How does a binder grip a surface studded with arginines? This site on an Rrf2 family transcriptional regulator from Allosaccharopolyspora coralli mixes those long, positive side chains with acidic residues, small nonpolar patches and exposed backbone, so a group that suits one spot may be unwelcome just beside it. Our binder is a 123-residue nanobody, and each variant is built on the best version so far, the working design. All structures and binding changes here are computed predictions, with no measurements behind them.

Target sequence: MRISTRTDYGVRALIELARANRLLSAEQIATAQHISQPFLLTLLAELRRAGLVTSQRGKNGGWSLARPAQAITIADVIRAVDGPLINVHGSRPEDIDYGSAGHGLQLVWIALRSSLREVLEHVTITDVADGTLPPSIHSRTQDDEVWHSR

Starting nanobody, numbered sequentially along its chain: QVQLVESGGGLVQAGGSLRLSCAASGFTIDDSFMGWYRQAPGKEREFVAAINLIVDRTYYADSVKGRFTISRDNAKNTVYLQMNSLKPEDTAVYYCAVDRGDDSGSGKAKLYWGQGTQVTVSS

The predicted pose of the binder on its target:
Amino acid sequence: MRISTRTDYGVRALIELARANRLLSAEQIATAQHISQPFLLTLLAELRRAGLVTSQRGKNGGWSLARPAQAITIADVIRAVDGPLINVHGSRPEDIDYGSAGHGLQLVWIALRSSLREVLEHVTITDVADGTLPPSIHSRTQDDEVWHSR
Amino acid sequence: QVQLVESGGGLVQAGGSLRLSCAASGFTIDDSFMGWYRQAPGKEREFVAAINLIVDRTYYADSVKGRFTISRDNAKNTVYLQMNSLKPEDTAVYYCAVDRGDDSGSGKAKLYWGQGTQVTVSS
Repeated sequence: MRISTRTDYGVRALIELARANRLLSAEQIATAQHISQPFLLTLLAELRRAGLVTSQRGKNGGWSLARPAQAITIADVIRAVDGPLINVHGSRPEDIDYGSAGHGLQLVWIALRSSLREVLEHVTITDVADGTLPPSIHSRTQDDEVWHSR
Repeated sequence: QVQLVESGGGLVQAGGSLRLSCAASGFTIDDSFMGWYRQAPGKEREFVAAINLIVDRTYYADSVKGRFTISRDNAKNTVYLQMNSLKPEDTAVYYCAVDRGDDSGSGKAKLYWGQGTQVTVSS
């Protein structure tokens, strides 16, 4: 699994909207987060399709959250801009027919999705924007070993 | 096929109560985000209330906190909005919406909408 530029920028755009608590133009968001405006507009359209942001046209228009920041998880953003948390050749893990020999691998993928959900479904845009992360995030990041790349 | 059908709207005097229902079909509501939105004439659609069934949490717009309650009945595959102490400014078409999460298996998340039910609060 790789966290895409789309997900990273999508979360950062929502942080700006959460902090502003008002309509922002795409240009204002792009400037604040150092994102190209054309790329940001594609992300905003995807976030809108998923019900995370809304837009208003006109002179006083712009973008805003479509629901409270505390009701938007990191998993919601991934699903909106990249799709399912775990996808194996376009299928959900439970839908893959590996046959009897491959059932163990199916269980590994389901266990991976379960572990991802424990983190990504419990962290909200509010949590990241305010810097008040759930205790489980702190416990998972305290060991120096987890900061070492492999 | 995802389908949401709202019901329970109508005309009510200020201070009264209504209960809206959103019956879902084509999916089970568990592991979903379901919400209520409303749109008054000449205004943009706005968030009212939601229940995130993945983490079992509820959310409300400031304008309805303490007056409205969202709830669910998994056996009936239905979400409810209990609206108490209704005010004329609550007059709108109320829409149910769902974000089904990973249910599609391959596609990006998409919000699905019901057809709406009219709520009119007379002074």

At the start, the nanobody's CDR1 and CDR2 loops and part of its framework rest against the target, mainly around Arg67 to Ala71 and at Glu121 and His122. Its long CDR3 loop supplies salt bridges and backbone hydrogen bonds.

## Variant 1: A109G

Is A109G, in CDR3, favourable or unfavourable for binding? Favourable, the prediction says. Ala109 leans on target Arg79 and shares a backbone hydrogen bond with it; glycine gives up the packing but keeps the bond.

Elsewhere, binder Asp102 trades contact with target Pro84 for a salt bridge to target Arg49, and binder Gly105 loses its hydrogen bond to target Asn87. Removing the methyl may let the loop settle more comfortably in a tight spot. A109G enters the working design.

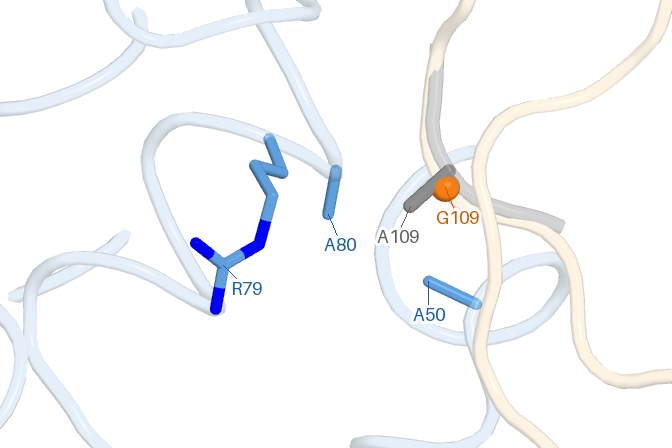
A109G beside target Ala50, Arg79 and Ala80, with the old side chain gray, the new residue orange and the target's residues blue. Here and below, any dashes link polar atoms that lie close in one sampled model; the text goes by what most predictions agree on, which may be fewer bonds.

## Variant 2: G107Q

Is G107Q likely to hurt the interaction? No, it is predicted to help. Both glycine and glutamine only graze target Gly83 and Pro84, so direct contacts don't explain the gain.

The effect may be indirect: along CDR3, Asp102 leaves target Arg49 for salt bridges with target Arg79 and Arg117, although this brings it near the target's acidic Glu121. The mutation is carried forward.

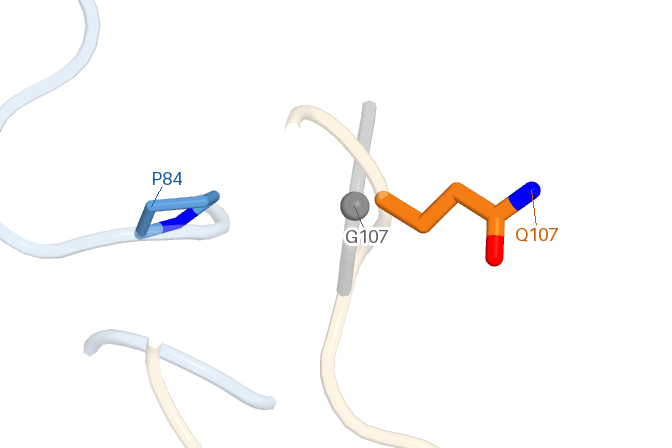
G107Q next to target Pro84.

## Variant 3: G109D

True or false: G109D makes the nanobody a weaker binder? True, and the predicted loss is large. Gly109 hydrogen bonds to the backbone of target Arg79, but with aspartate the complex cannot be modelled reliably.

An acid beside an arginine sounds attractive, yet backbones this close probably leave little room for a charged side chain. Glycine stays.

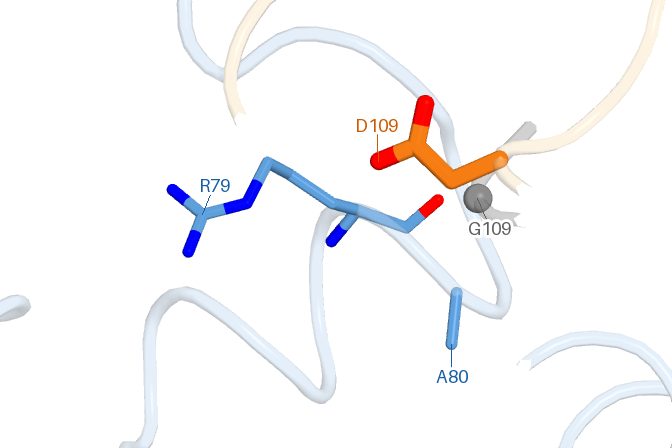
G109D with target Arg79 and Ala80.

## Variant 4: V55I

Is V55I, in CDR2, a good or bad idea? Neither, really: predicted binding holds steady. Isoleucine lies against target Glu121 and His122 just as valine does, and its extra carbon finds no new partner. Binder Phe33 picks up a contact with target Ala71, but the working design keeps valine.

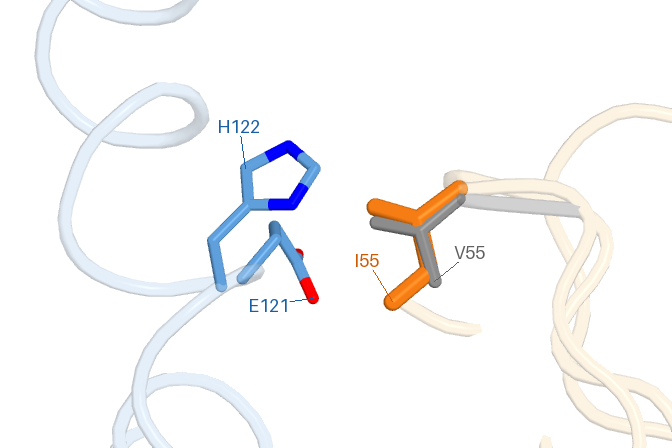
V55I alongside target Glu121 and His122.

## Variant 5: G105D

Does G105D damage binding? It doesn't; computed binding is stable. Gly105 in CDR3 skims target Pro84, Asn87 and Arg92, while aspartate only brushes that arginine and forms no salt bridge, which may be why the charge earns nothing. Binder Phe33 again meets target Ala71. The mutation is set aside.

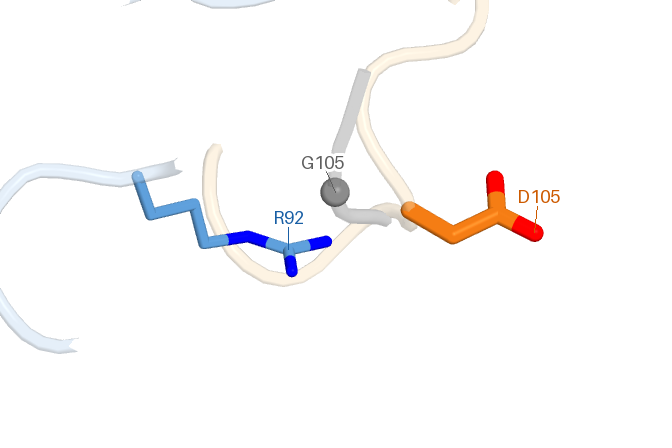
G105D near target Arg92.

## Variant 6: I54A, K108R and G109F

What would you expect from I54A, K108R and G109F together? Expect much weaker binding. In the working design, Ile54 touches target Glu121, Lys108 forms a salt bridge with target Glu46, and Gly109 bonds to the backbone of target Arg79. The variant yields no trustworthy arrangement to compare with these.

Crowding by phenylalanine at 109 would fit the earlier results there, but the three mutations cannot be separated. None is kept.

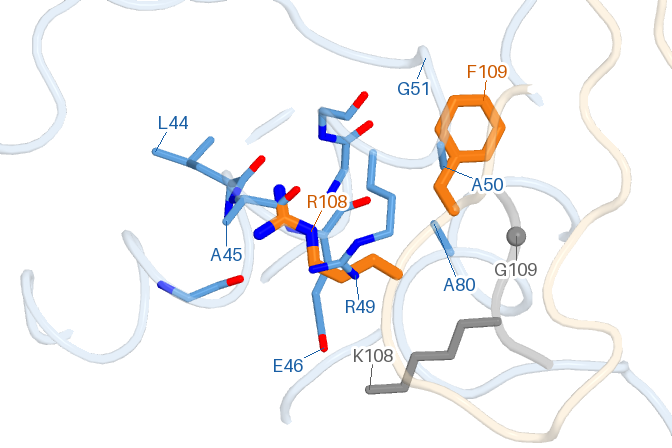
K108R and G109F laid onto the earlier design's pose, with target residues including Glu46, Arg49, Ala50 and Ala80.

## Variant 7: V55I, D99N and L111I

Are V55I, D99N and L111I jointly favourable or unfavourable? The prediction is favourable. In CDR3, Asp99 sits near another negative charge, target Asp76. Neutral asparagine removes that pairing and hydrogen bonds to target Arg67 and the backbone of target Ala50.

Binder Ile111 retains leucine's backbone bond to target Arg49 and contact with target Gly51, and also reaches target Ala50. Binder Ile55 keeps valine's partners, while Phe33 gains target Ala71. Since V55I alone looks neutral, the CDR3 pair probably matters more, though neither can be singled out. All three join the working design.

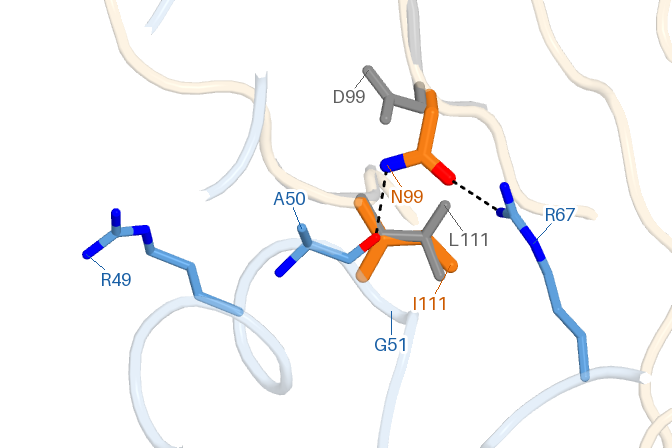
L111I and D99N among target Arg49, Ala50, Gly51 and Arg67.

## Variant 8: F33Y

Could F33Y, in CDR1, hurt the interaction? Yes, it is predicted to. Phe33 nestles against target Arg67 and Ala71, whereas tyrosine holds only the arginine. Its hydroxyl may be awkward to accommodate, since burying a polar group without a partner is costly. Phenylalanine remains.

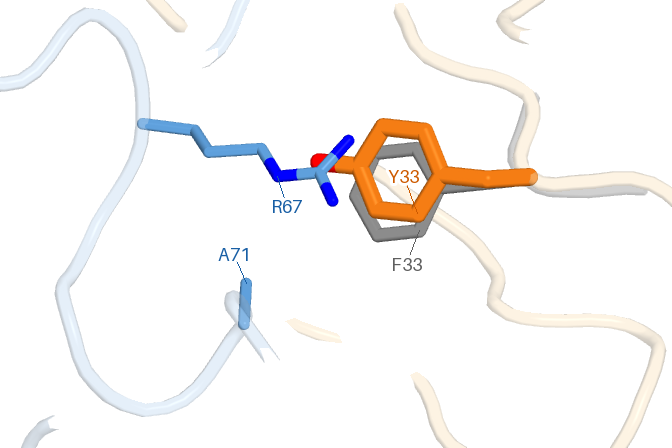
F33Y with target Arg67 and Ala71.

## Variant 9: G101F

True or false: G101F weakens binding? False; modelled binding barely shifts. Glycine at this CDR3 position hardly reaches target Arg79, while the new ring rests on it. Among other adjustments, binder Asp102 swaps its salt bridges to target Arg79 and Arg117 for one to target Arg92. Gains and losses may cancel, and the working design is unchanged.

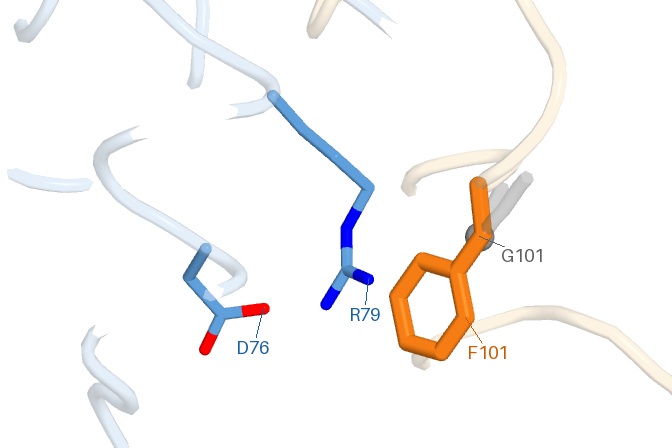
G101F near target Asp76 and Arg79.

## Variant 10: K110T

How about K110T: good idea or bad? Neither, as predicted affinity stays level. Lysine and threonine both lie against target Arg49, suggesting that this CDR3 contact needs no positive charge. Binder Lys108 gains a hydrogen bond to the backbone of target Val81, while binder Asn99 loses one to target Arg67. Lys110 is retained.

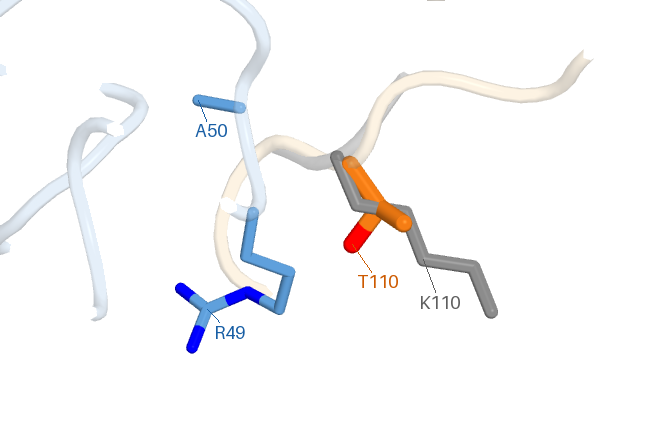
K110T beside target Arg49 and Ala50.

## Variant 11: F33I

Does F33I damage binding? It does; predicted binding suffers. Where phenylalanine presses on target Arg67 and Ala71, isoleucine makes only glancing contact with target Arg67, Asp76 and Arg79. Binder Asn99 also loses its bond to target Arg67, and binder Asp102 loses both salt bridges.

A branched, greasy side chain apparently cannot stand in for the flat ring, so Phe33 stays.

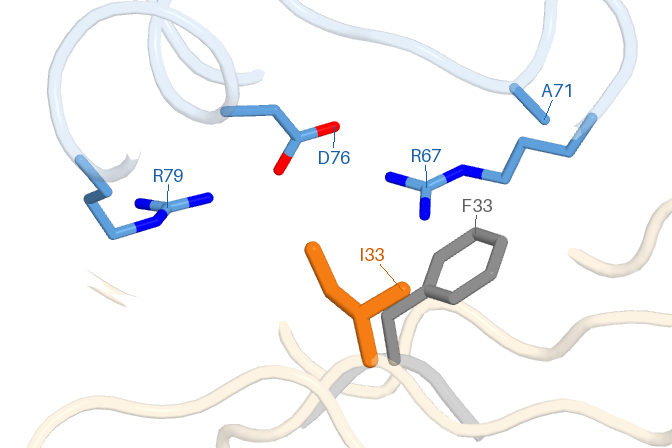
F33I among target Arg67, Ala71, Asp76 and Arg79.

## Variant 12: G101Q, K108F and K110Y

What should we expect from combining G101Q, K108F and K110Y? Expect roughly unchanged binding. Binder Gln101 makes fuller contact with target Arg79 than glycine does, and Tyr110 takes over lysine's place against target Arg49.

Binder Phe108 gives up the salt bridge to target Glu46 and settles on target Arg79, Gly83 and Pro84, while binder Asp102 loses its salt bridges. New packing may offset the lost charge pairs. The set is not adopted.

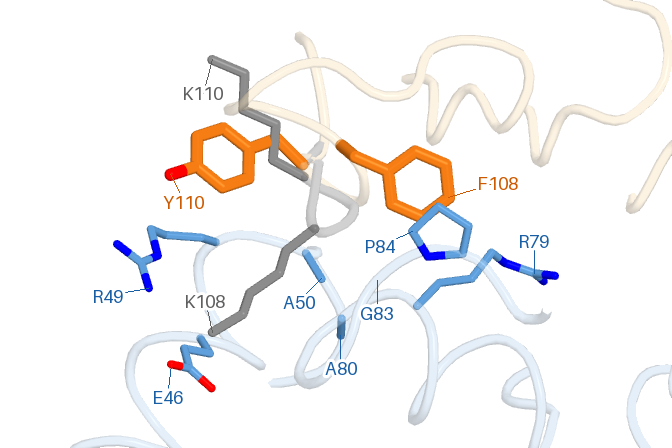
K108F and K110Y with target residues including Glu46, Arg49, Arg79 and Pro84.

## Variant 13: S104T

Is S104T favourable or unfavourable? Neither; it looks neutral in the prediction. Ser104 in CDR3 has no consistent partner, and threonine merely brushes target Pro84. Neighbouring contacts shift, but the added methyl seems too peripheral to matter. Serine is kept.

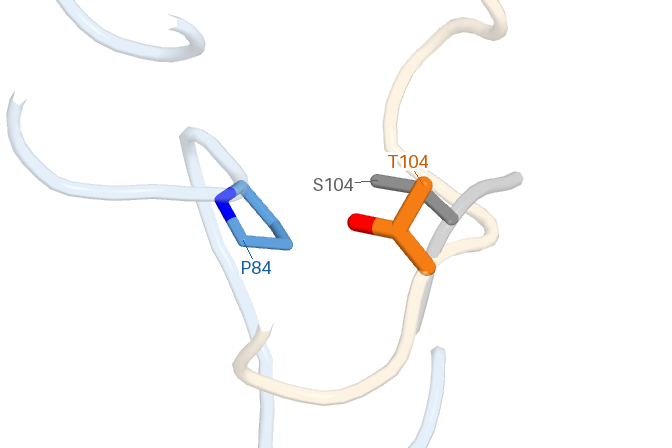
S104T near target Pro84.

## Variant 14: I111F

Is I111F likely to hurt? No, the interaction is expected to stay about the same. Phenylalanine preserves the backbone bond to target Arg49 and the packing on target Ala50 and Gly51, so there appears to be room for a ring.

Binder Phe33 loses target Ala71 and binder Asn99 loses its bond to target Arg67, at no clear net cost. The working design keeps isoleucine.

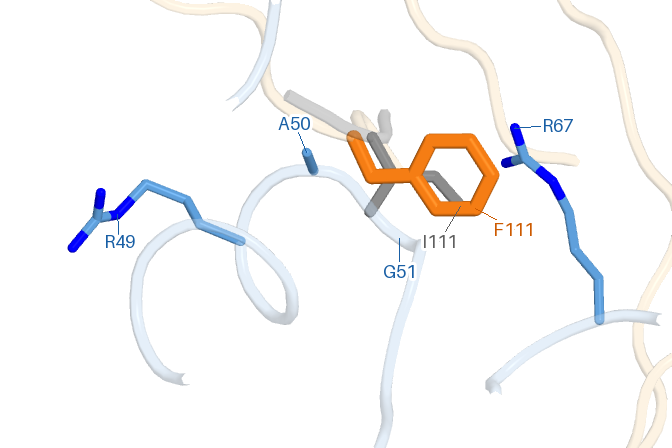
I111F with target Arg49, Ala50, Gly51 and Arg67.

## Variant 15: K108R

True or false: K108R alone makes a weaker binder? False; computed binding hardly moves. Like lysine, arginine pairs with target Glu46, touches target Val81 and Asp82, and sits near the target's positive Arg6. This points suspicion for the collapse of variant 6 toward the other two mutations. Lysine stays.

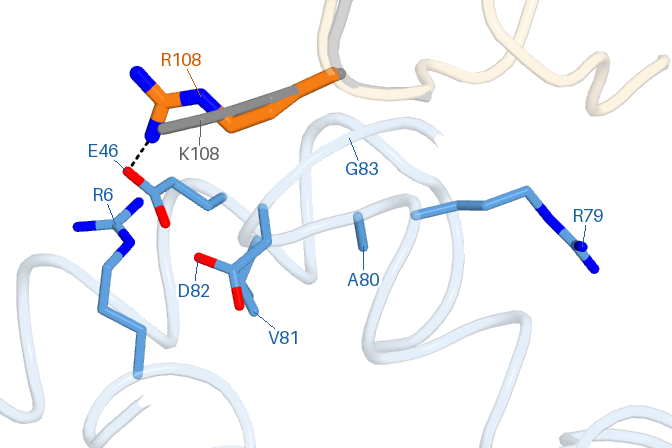
K108R among target residues including Arg6, Glu46, Val81 and Asp82.

## What this target wants

The best design overall is variant 7, which carries V55I, D99N, G107Q, A109G and L111I. It is predicted to bind far better than the start, and its interface is modelled with confidence.

Final sequence: QVQLVESGGGLVQAGGSLRLSCAASGFTIDDSFMGWYRQAPGKEREFVAAINLIIDRTYYADSVKGRFTISRDNAKNTVYLQMNSLKPEDTAVYYCAVNRGDDSGSQKGKIYWGQGTQVTVSS

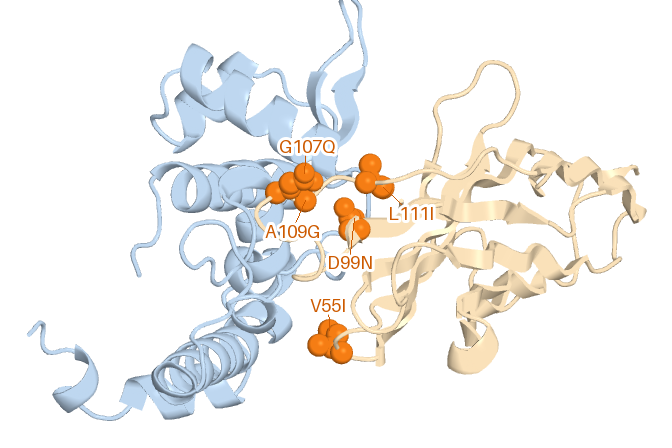
The whole final complex, with the target pale blue, the binder pale orange and side chains that differ from the start as orange spheres.

The predictions favour a CDR3 that meets the target backbone to backbone, with binder position 109 on target Arg79 and position 111 on target Arg49. Glycine does best at 109, where both variants with something larger than alanine fare very poorly. Position 111 is more forgiving and accepts different large nonpolar side chains.

At binder position 33, they favour phenylalanine over both tyrosine and isoleucine. Binder Phe47 and Tyr59 extend that aromatic packing, and Ile54 with valine or isoleucine at 55 covers target Glu121. Glutamine is preferred to glycine at binder position 107, for unclear reasons. A neutral hydrogen bonder at 99 seems to suit the neighbourhood of target Asp76, although it is tested only in combination.

Binder Asp102 and Asp103 meet target arginines, and lysine or arginine at 108 meets target Glu46, but several of these salt bridges can be traded for other contacts with little predicted change. Extra bulk or charge at binder positions 101, 104 and 105 brings no clear gain. Above all, the predictions argue against putting bulk or charge at binder position 109 and against altering the plain aromatic ring at 33.